The target is a NACHT-NTPase and P-loop NTPases N-terminal domain-containing protein from Penicillium.

Target sequence: MSFGFSIGDFLGIIKDIHHLRRVFNGAPAQFKFLNDEVRRLSIIIQDVETYIPNAAQKDKLEQIANECKELIQEIWTVIGKYREIGQSSSIKHAWKRLKLDPEDVRELRDRVCSLVESLTAINVRITQDQVQELVNYKNEEQHQKYLDWLSSESFTADRGKPIYQPGTGRWFIE

Starting minibinder: DKEILKLAKAIVEIALDAQKTKNPELMSKYQKVFLRAYRTLYYGSKNKKILKGLKDLKKATDDKDFDKALKIIEKMLKQ

This is the structural model for those sequences.
């Protein structure tokens, strides 16, 4: 079931980040921390990409995806100020010797960090939900073993007239 | 960081129980949840002590030594 949020949104962002990281090869030292945070963003996005969000999480993920797309465009704009366009593997010659405005890079790095933190918080919530699912599964299994034990010790007439579907034969204990 | 470590502890406790009771279904389910917790810490945390402990934790869970994994998590939680 699709809820409007698409796995393709984050797949596209991951691909765009891959392109960005290739361009950062040989970049001035001020871009190093930005590149590190973009790497973290890409990897954390991959965990979110494999998750089917609940309705409350869906809107936040869509906002984050849109912010990622906008941020990627702004990073390209900043790169355009400081990098000469070329096909050469001589990337060190591709970076202009202009005085780098540290505000351009710092602002972008801070925004990437903010997105990493937002996605990490979502991953913590997803993990909480999945742990609860594990706990629920374990408890249901133990409860079912107890019910089976009771049936083997007492008269085993079913709890009224059940609907005999193997996965739902315990329809009120799910 | 501490929230997710507590979750990782709960996950490993479930894995230990599944191993002791020879519960292959629960054993299969825990791994996906553990890997998410692991990646959330590995790529979301900037705490070097947690990152250092994560390598040992991953190895212990890969070896299915869940008692050792719990000791590692407890040590990380005391940081």
């Amino acid at each position: 079931m699709s809820f409007g949020f698409s796995i393709g949104d984050f797949l596209g962002i991951i691909k765009d980040i891959h392109h960005l990281r290739r361009v950062f090869n040989g970049a001035p030292a001020q871009f190093k921390f930005l590149n590190d945070e973009v790497r973290r963003l890409s990897i954390i996005i991959q965990d979110v990409e494999t998750y089917i969000p609940n309705a409350a999480q869906k809107d936040k993920l869509e906002q984050i995806a849109n912010e990622c797309k906008e941020l990627i465009q702004e990073i390209w704009t900043v790169i355009g100020k400081y990098r000469e366009i070329g096909q050469s593997s001589s990337i060190k010659h591709a970076w202009k010797r202009l005085k780098l405005d540290p505000e351009d890079v710092r602002e972008l790095r801070d925004r990437v960090c903010s997105l990493v933190e937002s996605l990490t918080a979502i991953n913590v919530r997803i993990t909480q939900d999945q742990v609860q699912e594990l706990v629920n599964y374990k408890n249901e299994e133990q409860h079912q073993k107890y019910l089976d034990w009771l049936s083997s010790e007492s008269f085993t007439a079913d709890r009224g007239k059940p609907i005999y579907q193997p996965g739902t034969g315990r329809w009120f204990i799910e | 960081d501490k929230e997710i470590l507590k979750l990782a502890k709960a996950i490993v406790e479930i894995a230990l129980d599944a191993q002791k009771t020879k519960n292959p279904e629960l054993m299969s389910k825990y791994q996906k949840v553990f890997l998410r917790a692991y990646r959330t810490l590995y790529y979301g945390s900037k705490n070097k002590k947690i990152l250092k402990g994560l390598k040992d934790l991953k190895k212990a869970t890969d070896d299915k030594d869940f008692d050792k994994a719990l000791k590692i998590i407890e040590k990380m939680l005391k940081q």

All structures and binding outcomes described here are computed predictions, not measurements.

In the binder's first helix, Asp17 forms a salt bridge with target Lys138. What happens on changing Asp17 to Trp?

Prediction: The change is predicted to be tolerated, and the starting sequence remains the working design. Trp lies against target Lys138 and Gln142, perhaps making up for the lost charge pair.

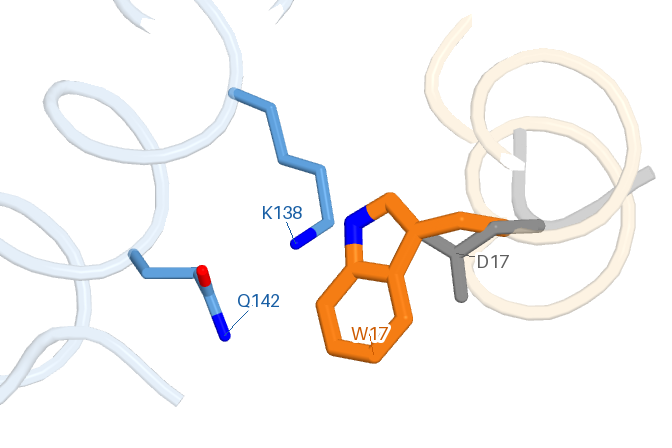
Asp17 to Trp, with the old side chain gray, the new one orange, and target Lys138 and Gln142 blue. Only one of the repeated predictions is pictured each time, with dashes for its possible hydrogen bonds; only those that persist from model to model count as bonds in the text.

Binder Leu7, in the same helix, rests against target Thr127, Gln128 and Val131. How does Leu7 to Gln fare?

Prediction: Predicted binding is unchanged. Gln loses Val131 but still reaches Thr127 and Gln128, polar neighbors that plausibly suit an amide. Leu stays.

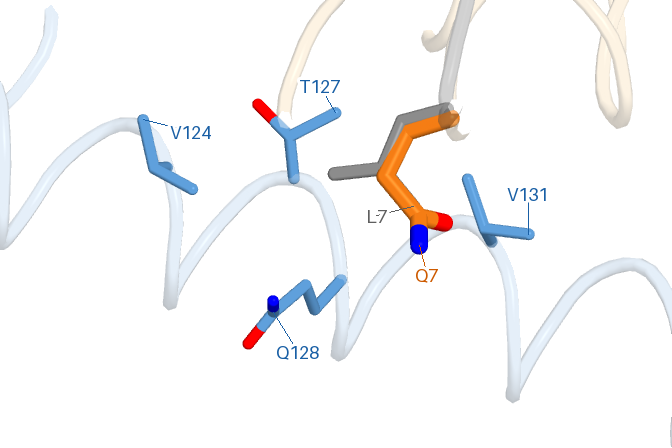
Leu7 to Gln, beside target Thr127, Gln128 and Val131.

Arg39, in the binder's second helix, makes a salt bridge with target Asp47. What does Arg39 to Tyr do?

Prediction: The mutant ranks lower. Tyr finds no lasting contact with the target, probably because a neutral ring cannot replace the attraction between opposite charges.

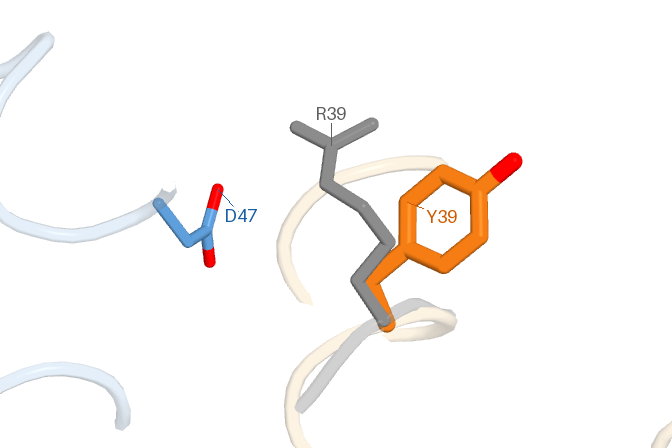
Arg39 to Tyr, with target Asp47.

Lys46, in a binder loop, pairs its charge with target Glu37. What follows from Lys46 to Tyr?

Prediction: The change is expected to help, and it enters the working design. Tyr hydrogen-bonds to Glu37 and sits against target Glu37, Arg40 and Cys113. It seems to add packing while preserving a polar link.

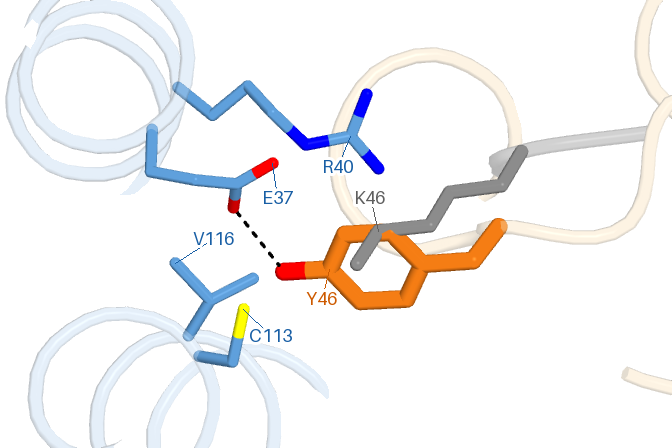
Lys46 to Tyr, among target Glu37, Arg40, Cys113 and Val116.

Binder Arg39 is still paired with target Asp47. How does Arg39 to Lys compare?

Prediction: It is computed to be unfavorable. Lys touches Asp47 without forming the salt bridge, and binder Arg36 trades its hydrogen bond to the Asp47 backbone for one to target Asn123. Arginine's reach and forked tip probably matter beyond its charge.

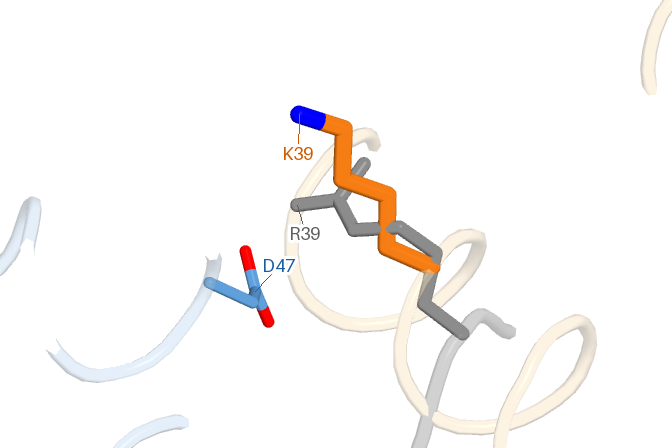
Arg39 to Lys, with target Asp47.

Binder Lys22, in a loop, has no stable target contact, while Gly44, in the second helix, grazes target Arg40, Ile44, Val116 and Thr120. What about Lys22 to His together with Gly44 to Asn?

Prediction: The pair is expected to hurt. Both positions contact the target much as before, but despite new hydrogen bonds elsewhere, binder Tyr43 loses target Ile44, binder Ser45 loses its backbone hydrogen bond with target Arg40, and binder Tyr46 no longer lies against target Glu37. Asn may crowd this stretch, though the two changes cannot be separated.

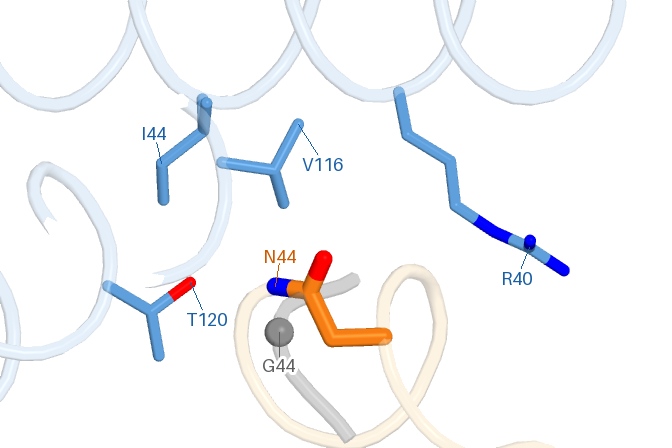
Gly44 to Asn, near target Arg40, Ile44, Val116 and Thr120.

Arg36, in the binder's second helix, touches target Ile126, Thr127 and Gln130, and hydrogen-bonds to Gln130 and the Asp47 backbone. What is the effect of Arg36 to Leu?

Prediction: The mutant ranks about level and is not adopted. Leu meets target Asp47, Ile126 and Thr127, suggesting that nonpolar packing can stand in for those hydrogen bonds.

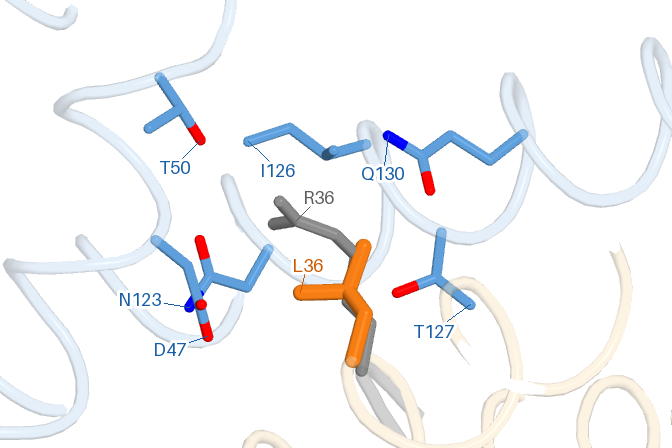
Arg36 to Leu, with target Asp47, Ile126, Thr127 and Gln130.

Glu3, early in the binder's first helix, only brushes target Val124. Does Glu3 to Val matter?

Prediction: The change is computed to be neutral, so Glu stays. Val merely skims target Val124 and Gln128, and is probably too peripheral to contribute.

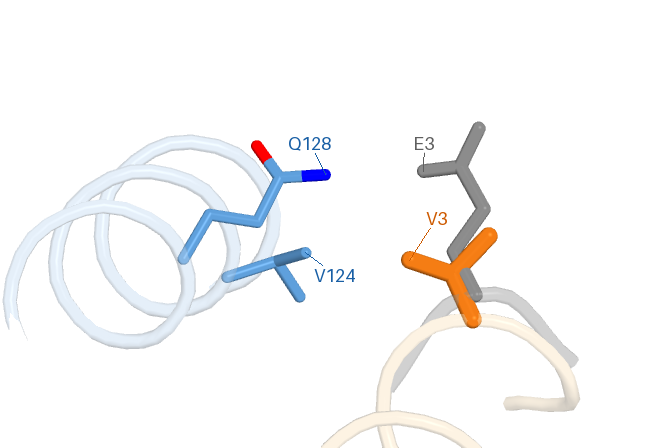
Glu3 to Val, near target Val124 and Gln128.

Binder Tyr46 hydrogen-bonds to target Glu37 and also contacts Arg40 and Cys113. How does Tyr46 to Trp turn out?

Prediction: Predicted binding is reduced. Trp lies against target Arg40 and Val116 but gives up Glu37 and Cys113. Both Lys and Tyr engage Glu37, so aromatic bulk without that link appears insufficient.

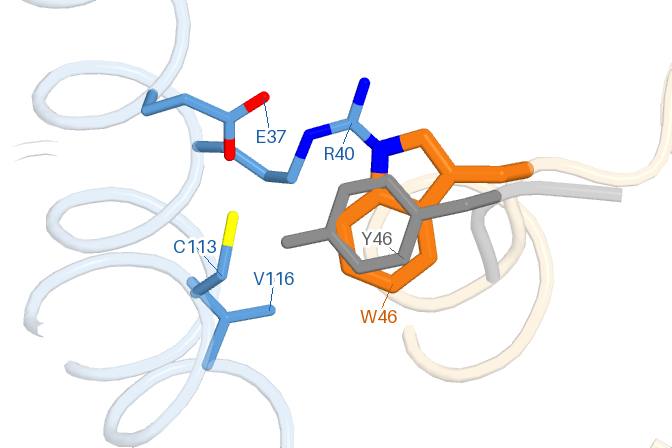
Tyr46 to Trp, among target Glu37, Arg40, Cys113 and Val116.

Ile14, in the binder's first helix, leans on target Leu134. What comes of Ile14 to Asp?

Prediction: It is predicted to be damaging. Asp leaves Leu134 and scarcely reaches target Val135 and Lys138, although binder Lys29 and Tyr30 now meet Leu134. A charged group likely fits this hydrophobic patch poorly.

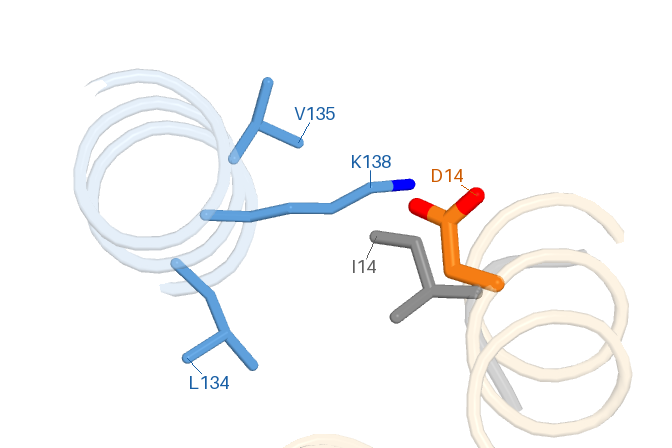
Ile14 to Asp, with target Leu134, Val135 and Lys138.

Binder Arg36 spans target Asp47, Ile126, Thr127 and Gln130, and its helix neighbor Ala37 lightly touches Thr127. What if Arg36 to Lys is combined with Ala37 to Asp?

Prediction: This mutant ranks lower. Lys retains only Gln130, without hydrogen bonds, and Asp presses against Thr127. Binder Ile4 and Leu7 lose target Thr127 and Val131, respectively. Either the sparser contact of Lys or a partly buried Asp could be responsible.

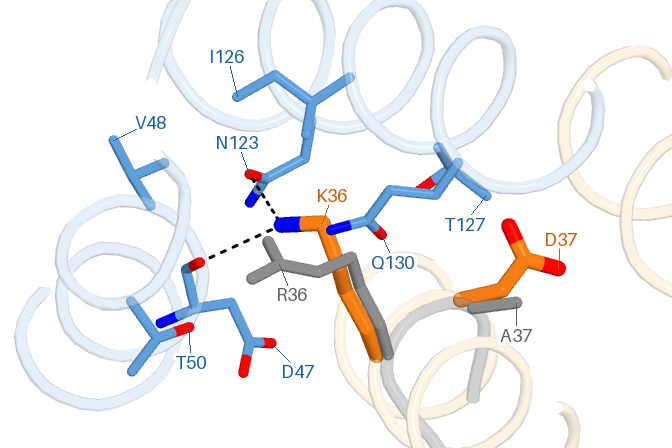
Arg36 to Lys and Ala37 to Asp, with target Asp47, Ile126, Thr127 and Gln130.

Binder Asp17 still forms its salt bridge with target Lys138. What does Asp17 to His do?

Prediction: Predicted binding is unchanged, and Asp is retained. Like Trp, His stays against Lys138, which suggests that the salt bridge is replaceable.

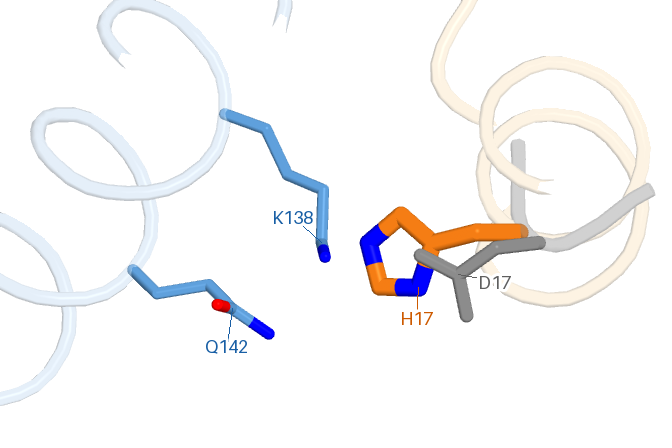
Asp17 to His, beside target Lys138 and Gln142.

With binder Ile14 resting on target Leu134, how does Ile14 to Ser fare?

Prediction: It is computed to be unfavorable. Ser makes no persistent target contact, and binder Lys29 and Tyr30 again meet Leu134. Since Ser is uncharged, losing hydrophobic bulk may explain the results for both Ser and Asp.

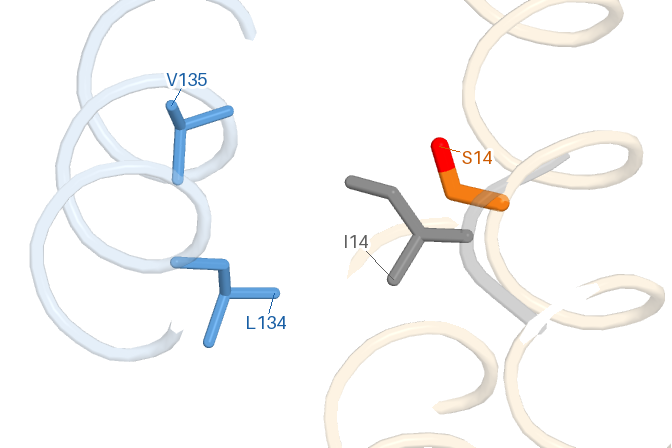
Ile14 to Ser, with target Leu134 and Val135.

Binder Leu7 contacts target Thr127, Gln128 and Val131, while Leu51, in the binder's third helix, has no regular target partner. What results from Leu7 to Gln plus Leu51 to Gln?

Prediction: The pair is predicted to be advantageous, and both changes join the working design. Gln7 loses Val131 but hydrogen-bonds to the Gln128 backbone, and Gln51 just reaches target Arg40. The earlier neutral result for Gln7 hints at a role for Gln51 or the combination, but that mutant lacked Tyr46, so the credit is uncertain.

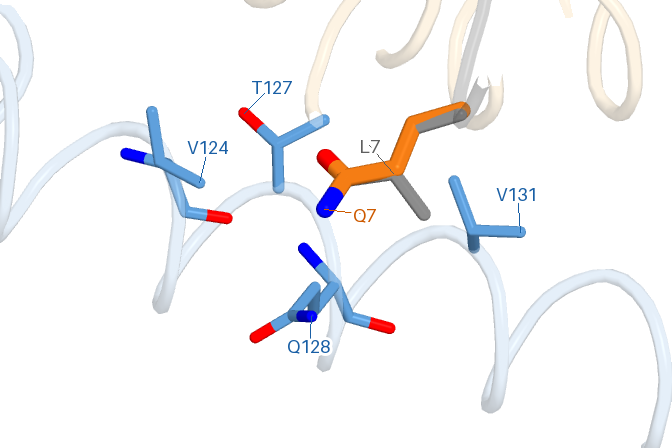
Leu7 to Gln, with target Val124, Thr127, Gln128 and Val131.

Leu26, in the binder's second helix, nestles against target Tyr137 and Lys138. What happens with Leu26 to Gln?

Prediction: The change is expected to hurt. Gln loses Tyr137 and makes only glancing contact with target Lys138 and Glu141. The tyrosine ring and lysine's carbon chain probably prefer a nonpolar partner.

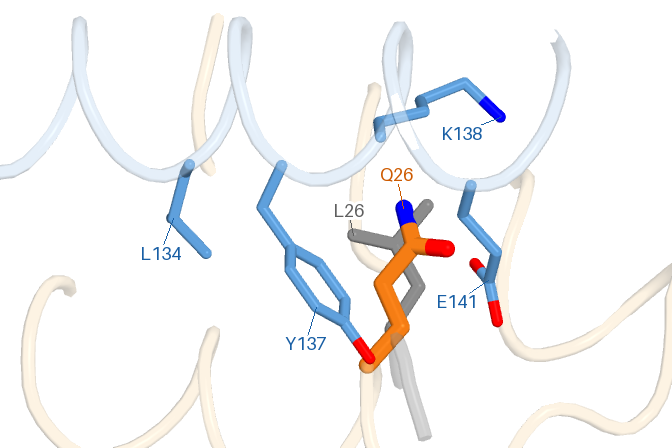
Leu26 to Gln, near target Tyr137, Lys138 and Glu141.

Binder Asp17 remains paired with target Lys138. How does Asp17 to Trp fare now that Gln7, Tyr46 and Gln51 are present?

Prediction: It is again predicted to be tolerated and is not carried forward. Trp meets target Lys138 and Gln142 while binder Leu26 loses Lys138, so gains and losses may cancel.

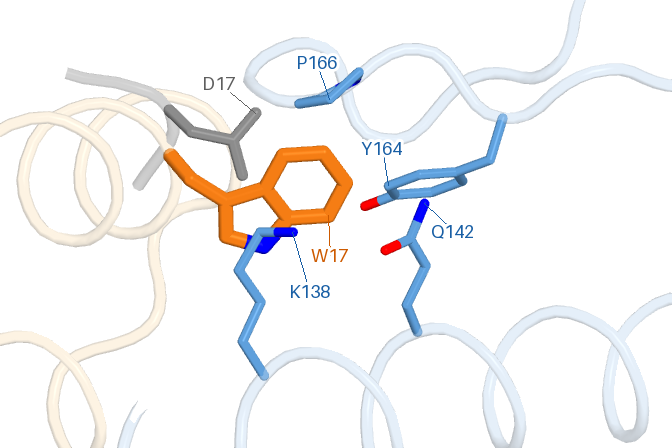
Asp17 to Trp, with target Lys138, Gln142, Tyr164 and Pro166.

Binder Arg36 now touches target Asp47, Ile126 and Gln130, and hydrogen-bonds to Thr50, Gln130 and the Asp47 backbone. What does Arg36 to Phe do?

Prediction: The mutant ranks higher and becomes the working design. Phe fits against target Asp47, Tyr51, Asn123, Ile126 and Gln130. Elsewhere, binder Gln7 gains target Val131 but loses Thr127 and its hydrogen bond to Gln128. The broad ring plausibly covers this surface more fully than Arg, Leu or Lys.

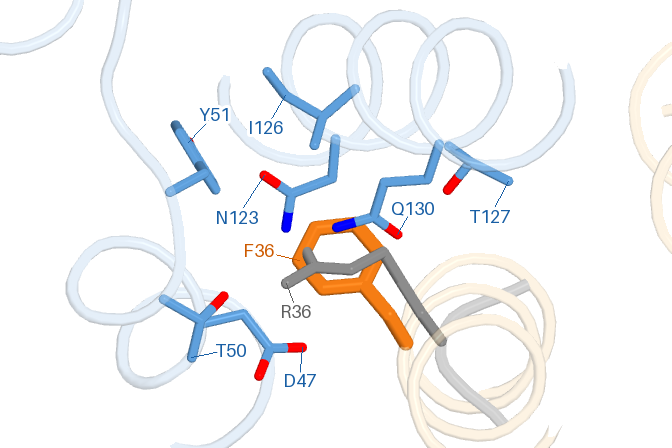
Arg36 to Phe, among target Asp47, Tyr51, Asn123, Ile126 and Gln130.

The best design overall carries Leu7 to Gln, Arg36 to Phe, Lys46 to Tyr and Leu51 to Gln. It ranks far above the start, and its interface is predicted with confidence.

Final minibinder: DKEILKQAKAIVEIALDAQKTKNPELMSKYQKVFLFAYRTLYYGSYNKKIQKGLKDLKKATDDKDFDKALKIIEKMLKQ

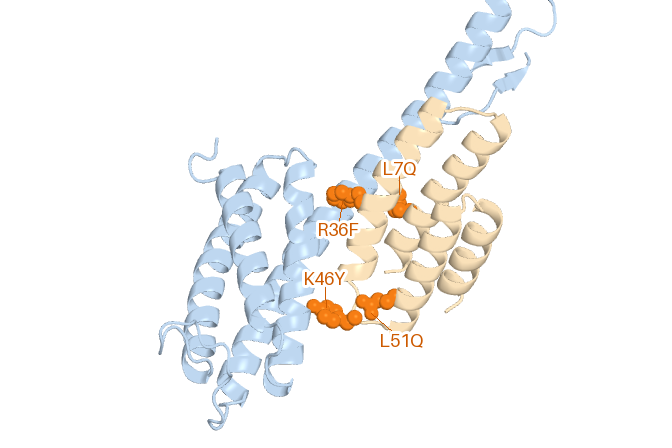
The final complex, with the target pale blue, the binder pale orange, and side chains that differ from the start as orange spheres.

The predictions favor a binder with hydrophobic side chains at positions 14 and 26, facing target Leu134 and Tyr137, and Phe at 36, spreading from target Tyr51 to Ile126. They also favor Arg at 39 for the salt bridge with target Asp47, and Tyr at 46 for packing combined with a hydrogen bond to target Glu37. Gln at 7 and 51 is favored as a pair, while positions 3 and 17 accept the alternatives tried. Binder Ile4, Ile11, Val33, Thr40 and Tyr43 also line the modelled interface, but their preferences are untested.

The predictions argue against polar or charged residues at 14, Gln at 26, Lys or Tyr at 39, Trp at 46, and the combinations of His22 with Asn44 and Lys36 with Asp37.